Q: Methionine, with its flexible, sulfur-bearing side chain, stands out at this site on the copper chaperone PCu(A)C from Thermomonas.

The target sequence: MKSILLCLSFFLLAACAQQDHQRIGNLVVSVPWSRETPPTASVAAGFVTIQNKGDRDDQLLRIESASAKRVELHEMRHDNGVMRMRQRVDGVPIPAGQTVVLKPGADHAMFIEPVRHAVAGEQLQATLVFRDAGRLPVAFKVRGMAEQGEGGHGHH

The starting nanobody: QVQLVESGGGLVQAGGTLKLSCAASGSESFPFVEAWYRQAPGKQRELVASIFIGIDPGYADSVKGRFTISKDNAENTLYLRMNSLKPEDTAVYYCKALFFGNGGINSYWGQGTQVTVSS

This is the structural model for those sequences.
Amino acid sequence: MKSILLCLSFFLLAACAQQDHQRIGNLVVSVPWSRETPPTASVAAGFVTIQNKGDRDDQLLRIESASAKRVELHEMRHDNGVMRMRQRVDGVPIPAGQTVVLKPGADHAMFIEPVRHAVAGEQLQATLVFRDAGRLPVAFKVRGMAEQGEGGHGHH
Amino acid sequence: QVQLVESGGGLVQAGGTLKLSCAASGSESFPFVEAWYRQAPGKQRELVASIFIGIDPGYADSVKGRFTISKDNAENTLYLRMNSLKPEDTAVYYCKALFFGNGGINSYWGQGTQVTVSS
């Protein structure tokens, strides 16, 4: 009786240890992130990496958030030498055995008309909705604009 | 309406430095993509550097380590600092900005500023 409780306690403490990634089914999802925006911004971006460790394709159908009017999945395309953004209305494929990266200049999420602009140190609460793996609550960590070294060195 | 105005172009010797500016006016919306393009005579316009809203900059391979893109959000001004300039950097340089606005995503171009690098 006491030995079982002690083992359970150690297991629970280990389960409460910080993890860098979340899991749902065969998907491993990075800590999602965003970048701070000025107070007047009407959008915020979202980024995340999704690894499919399974043998079946899945798909990120959409992202839902109560903190924005809607969330759109977008791709960046080069069309005749010019960058264009296009909404992925069918979502983002997550092929078996592959890692899909939503990052600047590639596929990404757009939080449209957030209830407030993205503030460094805060989080944007959302749910990733996968076709097969299900629904995964996540928090997009908002990063500050000035975190790496542009301060005061410019030739302005 | 959004208006983009480039400045800072000119004639410079090879190995020299220039700093281009792109001032934005008109819209209260904040751009979510900003970029510098260039077009040399007889060539297509090519992407030089970009900033995606709040993100580390991207660069064309031909300018990596020599050019730096940056944004002053308080002044709503995009910069391109160009070091170690080469004759092949000679082009008209354009800024571009993408905004979320009426009817979806809108894009705007500046008028361009000439950069000429002499050998």

What does such a surface offer a binder?

A: Target M83, M85 and M110 offer nonpolar surface, as do V43 and F47, with charged residues such as R35 and E113 also at the site. Every structure and binding effect discussed here is predicted, not measured. Both chains are numbered sequentially, without an antibody scheme, and each mutant is built from and compared with the incumbent, the best design so far.

Q: What happens with the binder mutations G54D, I55F and F100Y?

A: In CDR2, the G54 backbone hydrogen-bonds to target R35, and I55 touches target R35, F47 and P104. In CDR3, F100 lies against target V43 and I112. The calculation favors the mutant, which becomes the incumbent. Y100 keeps those contacts and adds hydrogen bonds to target R70 and E72. D54 has no lasting partner, F55 touches only P104, and binder I53 leaves target T37. The new hydroxyl may help, but this mutant cannot apportion credit.

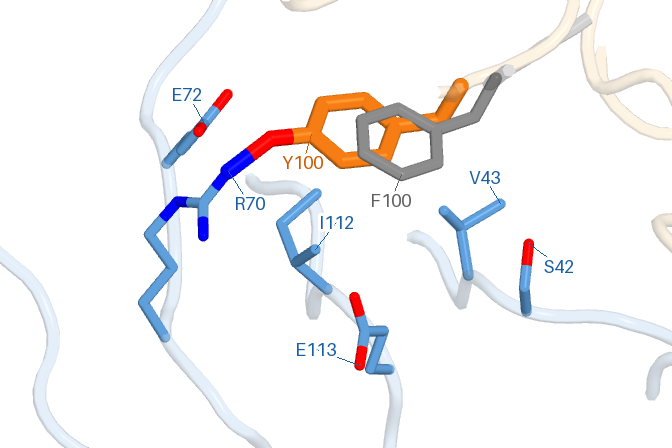
F100Y, with the old side chain gray, the new one orange, and target residues including V43, R70, E72 and I112 blue. Here and below, any dashes link polar atoms that lie close in one sampled model; only those that persist from model to model count as bonds in the text.

Q: And F55W?

A: F55 rests on target P104. The modelled interface is about as good as before, so the incumbent stays. W55 reaches target R35, M145 and Q148 instead, apparently an even trade.

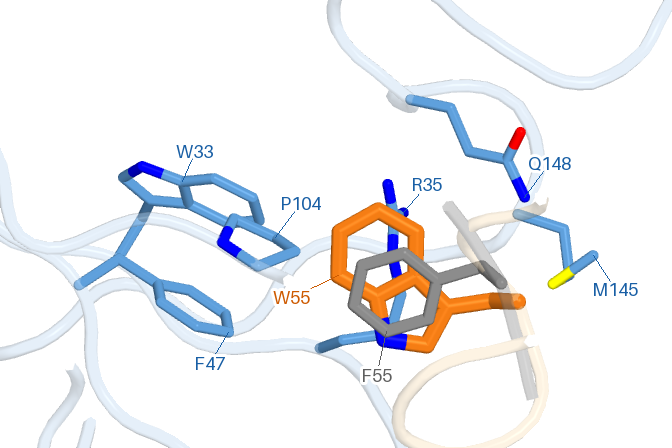
F55W beside target R35, P104, M145 and Q148.

Q: What about S50N, F52L and I105V?

A: S50 touches target M83, F52 sits among target F47, M76, P104 and H108, and I105 meets target H74 and M85. The predicted loss is large. The binder cannot be placed reliably, so its new contacts are unknown. Shrinking nonpolar side chains in both CDR2 and CDR3 may leave gaps.

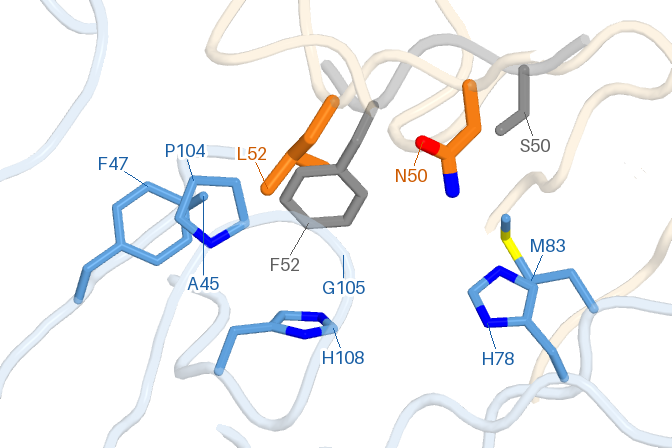
F52L and S50N with target F47, M83, P104 and H108.

Q: How do F52Y, D56W and Y100Q fare?

A: F52 occupies that same patch, D56 grazes target P104, and Y100 touches target V43 and I112 while hydrogen-bonding to R70 and E72. This mutant is disfavored by the calculation, and its placement is uncertain. Losing the ring at 100 or adding bulk in CDR2 could be responsible.

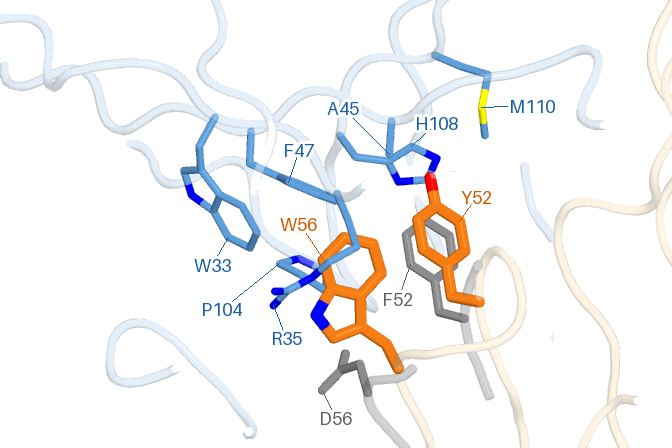
F52Y and D56W with target R35, F47, P104 and H108.

Q: Suppose the mutations are F30G, F32L and F52M?

A: In CDR1, F30 covers target P38 and A41, and F32 covers target M85 and M110. F52 lies by target F47. The modelled interface deteriorates sharply, leaving no trustworthy arrangement. Aromatic rings generally fit well against proline and methionine, so removing three plausibly costs much of the fit.

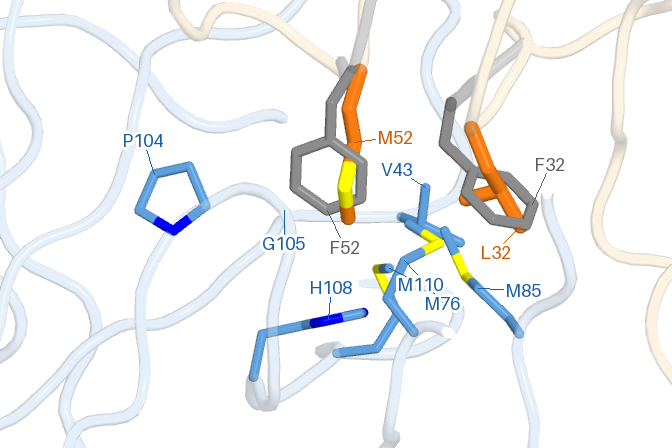
F52M and F32L with target M76, M85, P104 and M110.

Q: What of F32M, F52L and K96I?

A: F32 and F52 hold the patches just described, and K96 in CDR3 brushes target V82 and M83. The result is a predicted loss, with no dependable contacts to inspect. All the replacements are nonpolar, which suggests that hydrophobicity alone is not enough.

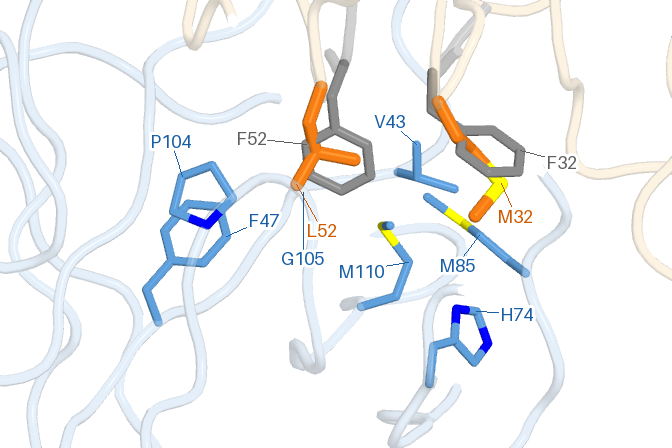
F52L and F32M with target F47, M85, P104 and M110.

Q: And F32K, S50R and F52I?

A: F32 touches target M85 and M110, S50 meets M83, and F52 lies in the F47 patch. The calculation strongly disfavors the mutant and finds no convincing placement. Burying positive charges against methionines is probably costly, though the lost rings could also explain it.

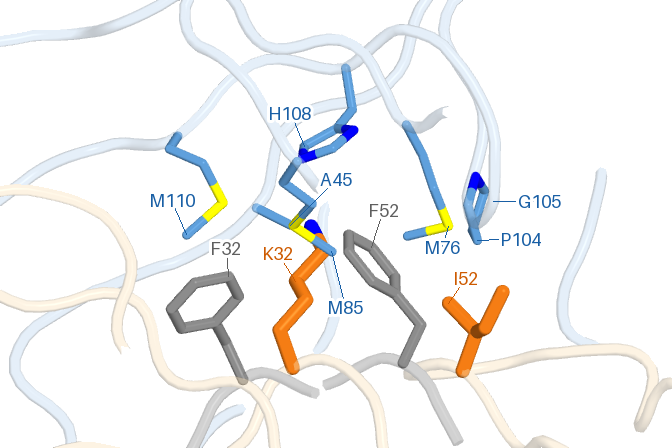
F32K and F52I with target M76, M85, H108 and M110.

Q: What does I53F do?

A: I53, in CDR2, touches target A45. There is a large predicted gain, and this mutant is the new incumbent. The binder shifts, and F53 spreads across target V43, A44, A45 and M110. The small alanines probably leave room for a broad ring to cover surface that isoleucine misses.

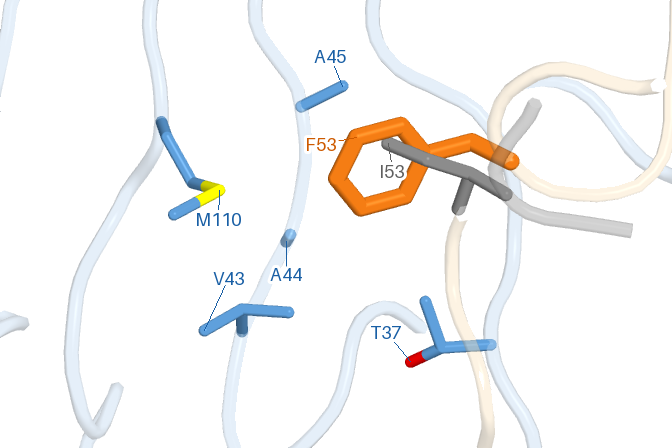
I53F with target V43, A44, A45 and M110.

Q: How about F52G?

A: F52 now contacts target F47, M76, P104, G105 and H108. The modelled interface deteriorates badly, and the binder has no reliable position. This mutation isolates position 52, and suggests that its side chain anchors CDR2 to the target.

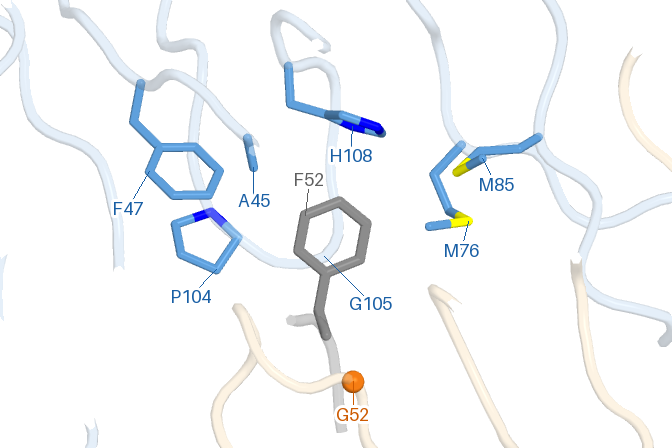
F52G with target F47, M76, P104, G105 and H108.

Q: And F30Y?

A: F30 lies against target P38 and A41. The modelled interface improves, so Y30 joins the incumbent. It keeps both contacts and adds target T37. Tyrosine likely suits this loop because it preserves the ring while extending a polar tip.

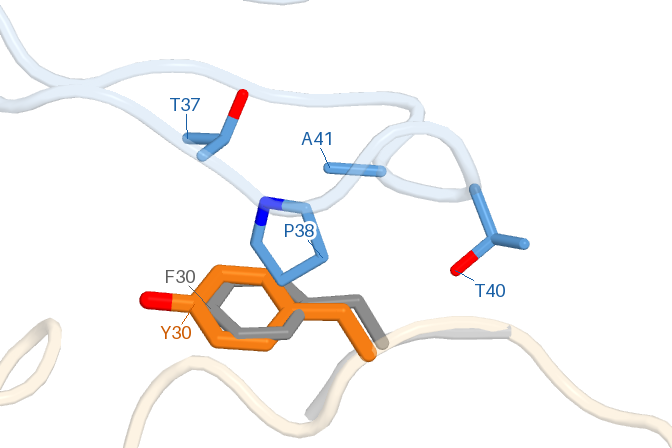
F30Y with target T37, P38, T40 and A41.

Q: What comes of E28I, S29G and D56Y?

A: E28 and D56 have no lasting target partners in this incumbent, and S29 only skims target T40 and S42. The mutant is favored by the calculation, and all three mutations carry forward. Y56 settles on target P104 and G105, while I28 and G29 make no persistent contact. Binder Y30 gains target V43 and binder F52 gains target A45, though packing fades between binder D54 and target M145, and between binder K96 and target V82. The new ring is a plausible contributor, but the CDR1 mutations may matter too.

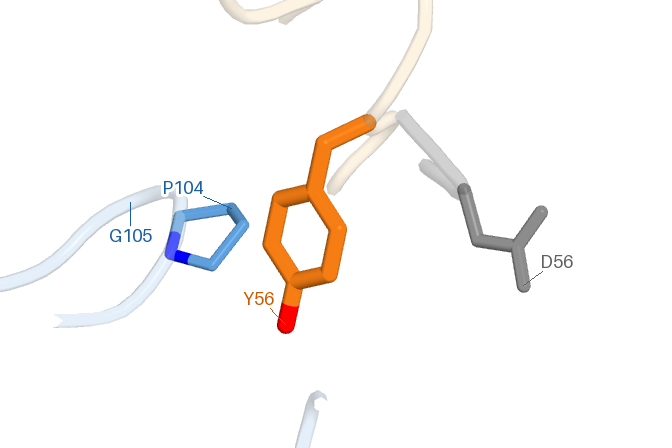
D56Y with target P104 and G105.

Q: What if D54G restores the starting residue?

A: D54 makes only glancing contact with target P38 and M145. A large predicted loss follows. The binder adopts a different pose, in which G54 has no stable partner. Direct contacts do not explain this; glycine's flexibility may unsettle the loop that presents the neighboring rings.

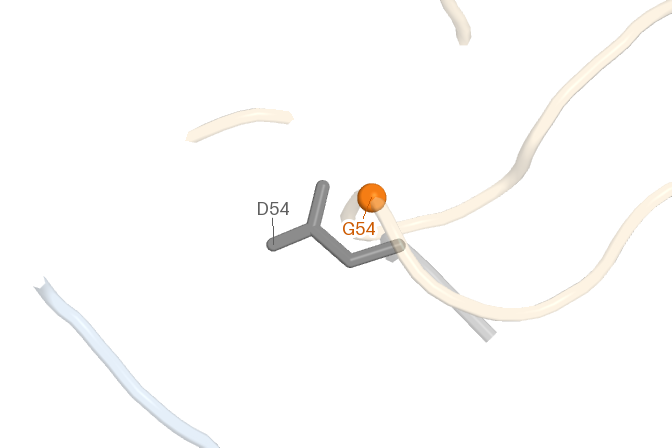
D54G, with the earlier binder overlaid on the new pose and no target residue near enough to draw.

Q: How does the design respond to F32W, F52L and Y100M?

A: F32 touches target V43, M85 and M110, and F52 fills the F47 patch. Y100 now meets target V43, I112 and E113, hydrogen-bonding to the glutamate. The mutant is heavily disfavored by the calculation. The binder sits differently, with W32 at target R35, E36 and M145, L52 at target T37, P38, A41 and V43, and M100 at target P104. Together, the replacements apparently no longer match the original patches.

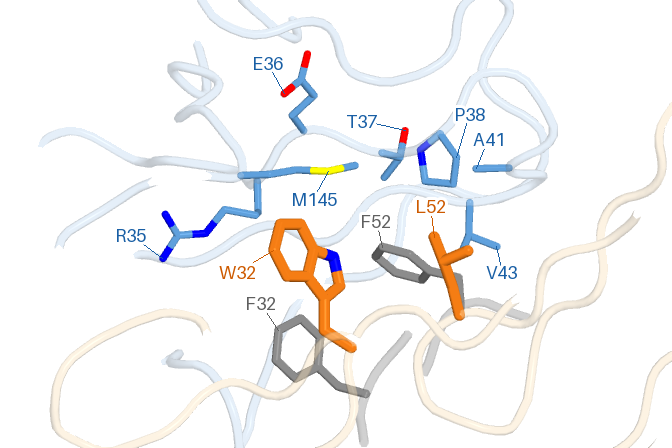
F52L and F32W with target R35, E36, P38, V43 and M145, the earlier binder overlaid on the new pose.

Q: And F99K?

A: F99, in CDR3, has no sustained contact with the target. The modelled interface deteriorates. K99 has none either, but binder Y100 gives up target E113 for a hydrogen bond to R70, and binder I105 picks up target H74 and M85. The effect seems indirect, perhaps through the shape of CDR3.

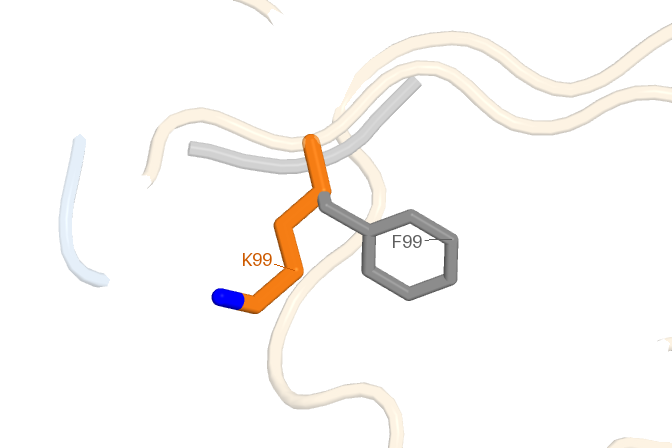
F99K, with no target residue near enough to draw.

Q: What about P31L, D54G and I105F?

A: P31 has no regular target partner, D54 brushes target P38 and M145, and I105 touches target M110. The calculation strongly disfavors the combination. F105 spans target H74, M85, M110 and I112, while L31 and G54 find no lasting contact. The binder shifts, separating its Y30 from target T37 and V43, and its F52 from target A45. D54G, damaging alone, could account for the loss.

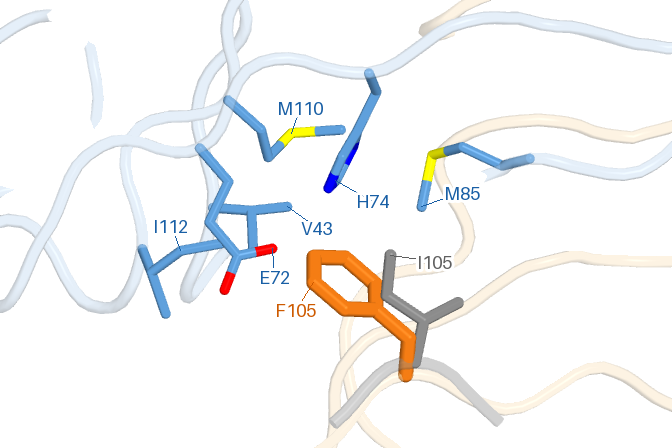
I105F with target H74, M85, M110 and I112.

Q: And V33F with D54G and I105F?

A: V33 lightly touches target M83 and M85, and D54 and I105 start as just described. Again the predicted loss is large. F33 reaches target M76 and M83, F105 covers the same wider patch, and G54 remains without a partner. The binder shifts, and Y30 and F52 lose the same contacts. The added packing seemingly cannot offset D54G, though neither new ring is tested alone.

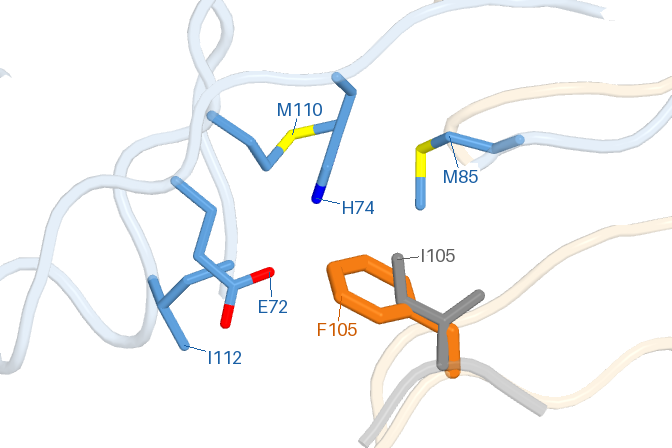
I105F with target E72, H74, M85, M110 and I112.

Q: Which design is best overall?

A: The calculation favors the one carrying E28I, S29G, F30Y, I53F, G54D, I55F, D56Y and F100Y. It is a large predicted gain over the start, with a confidently modelled interface.

Its sequence: QVQLVESGGGLVQAGGTLKLSCAASGSIGYPFVEAWYRQAPGKQRELVASIFFDFYPGYADSVKGRFTISKDNAENTLYLRMNSLKPEDTAVYYCKALFYGNGGINSYWGQGTQVTVSS

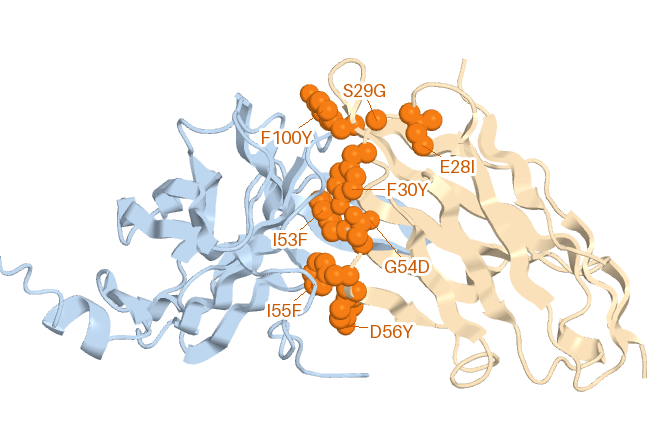
The whole final complex, with the target pale blue, the binder pale orange, and side chains that differ from the start as orange spheres.

Q: What does this target want from a binder?

A: The predictions favor aromatic rings spread across its nonpolar surface. Single mutations give the clearest support to binder F52 against target F47, P104 and H108, binder F53 over target V43 to A45 and M110, and binder Y30 along the target's T37 to A41 loop. They also favor aspartate over glycine at binder position 54, despite its scant contact.

Other preferences are less certain. Binder F32 and I105 meet target methionines, Y56 covers target P104 and G105, and Y100 combines nonpolar contact with a hydrogen bond to target E113. Position 55 accepts phenylalanine or tryptophan about equally where they are compared. Binder Y37, in the framework, and K96 supply hydrogen bonds to the backbone of target M83.

The predictions disfavor glycine at binder positions 52 or 54, lysine at 99, and every tested combination that replaces F52. They favor keeping the rings that meet the target, along with the residues that may hold those rings in place.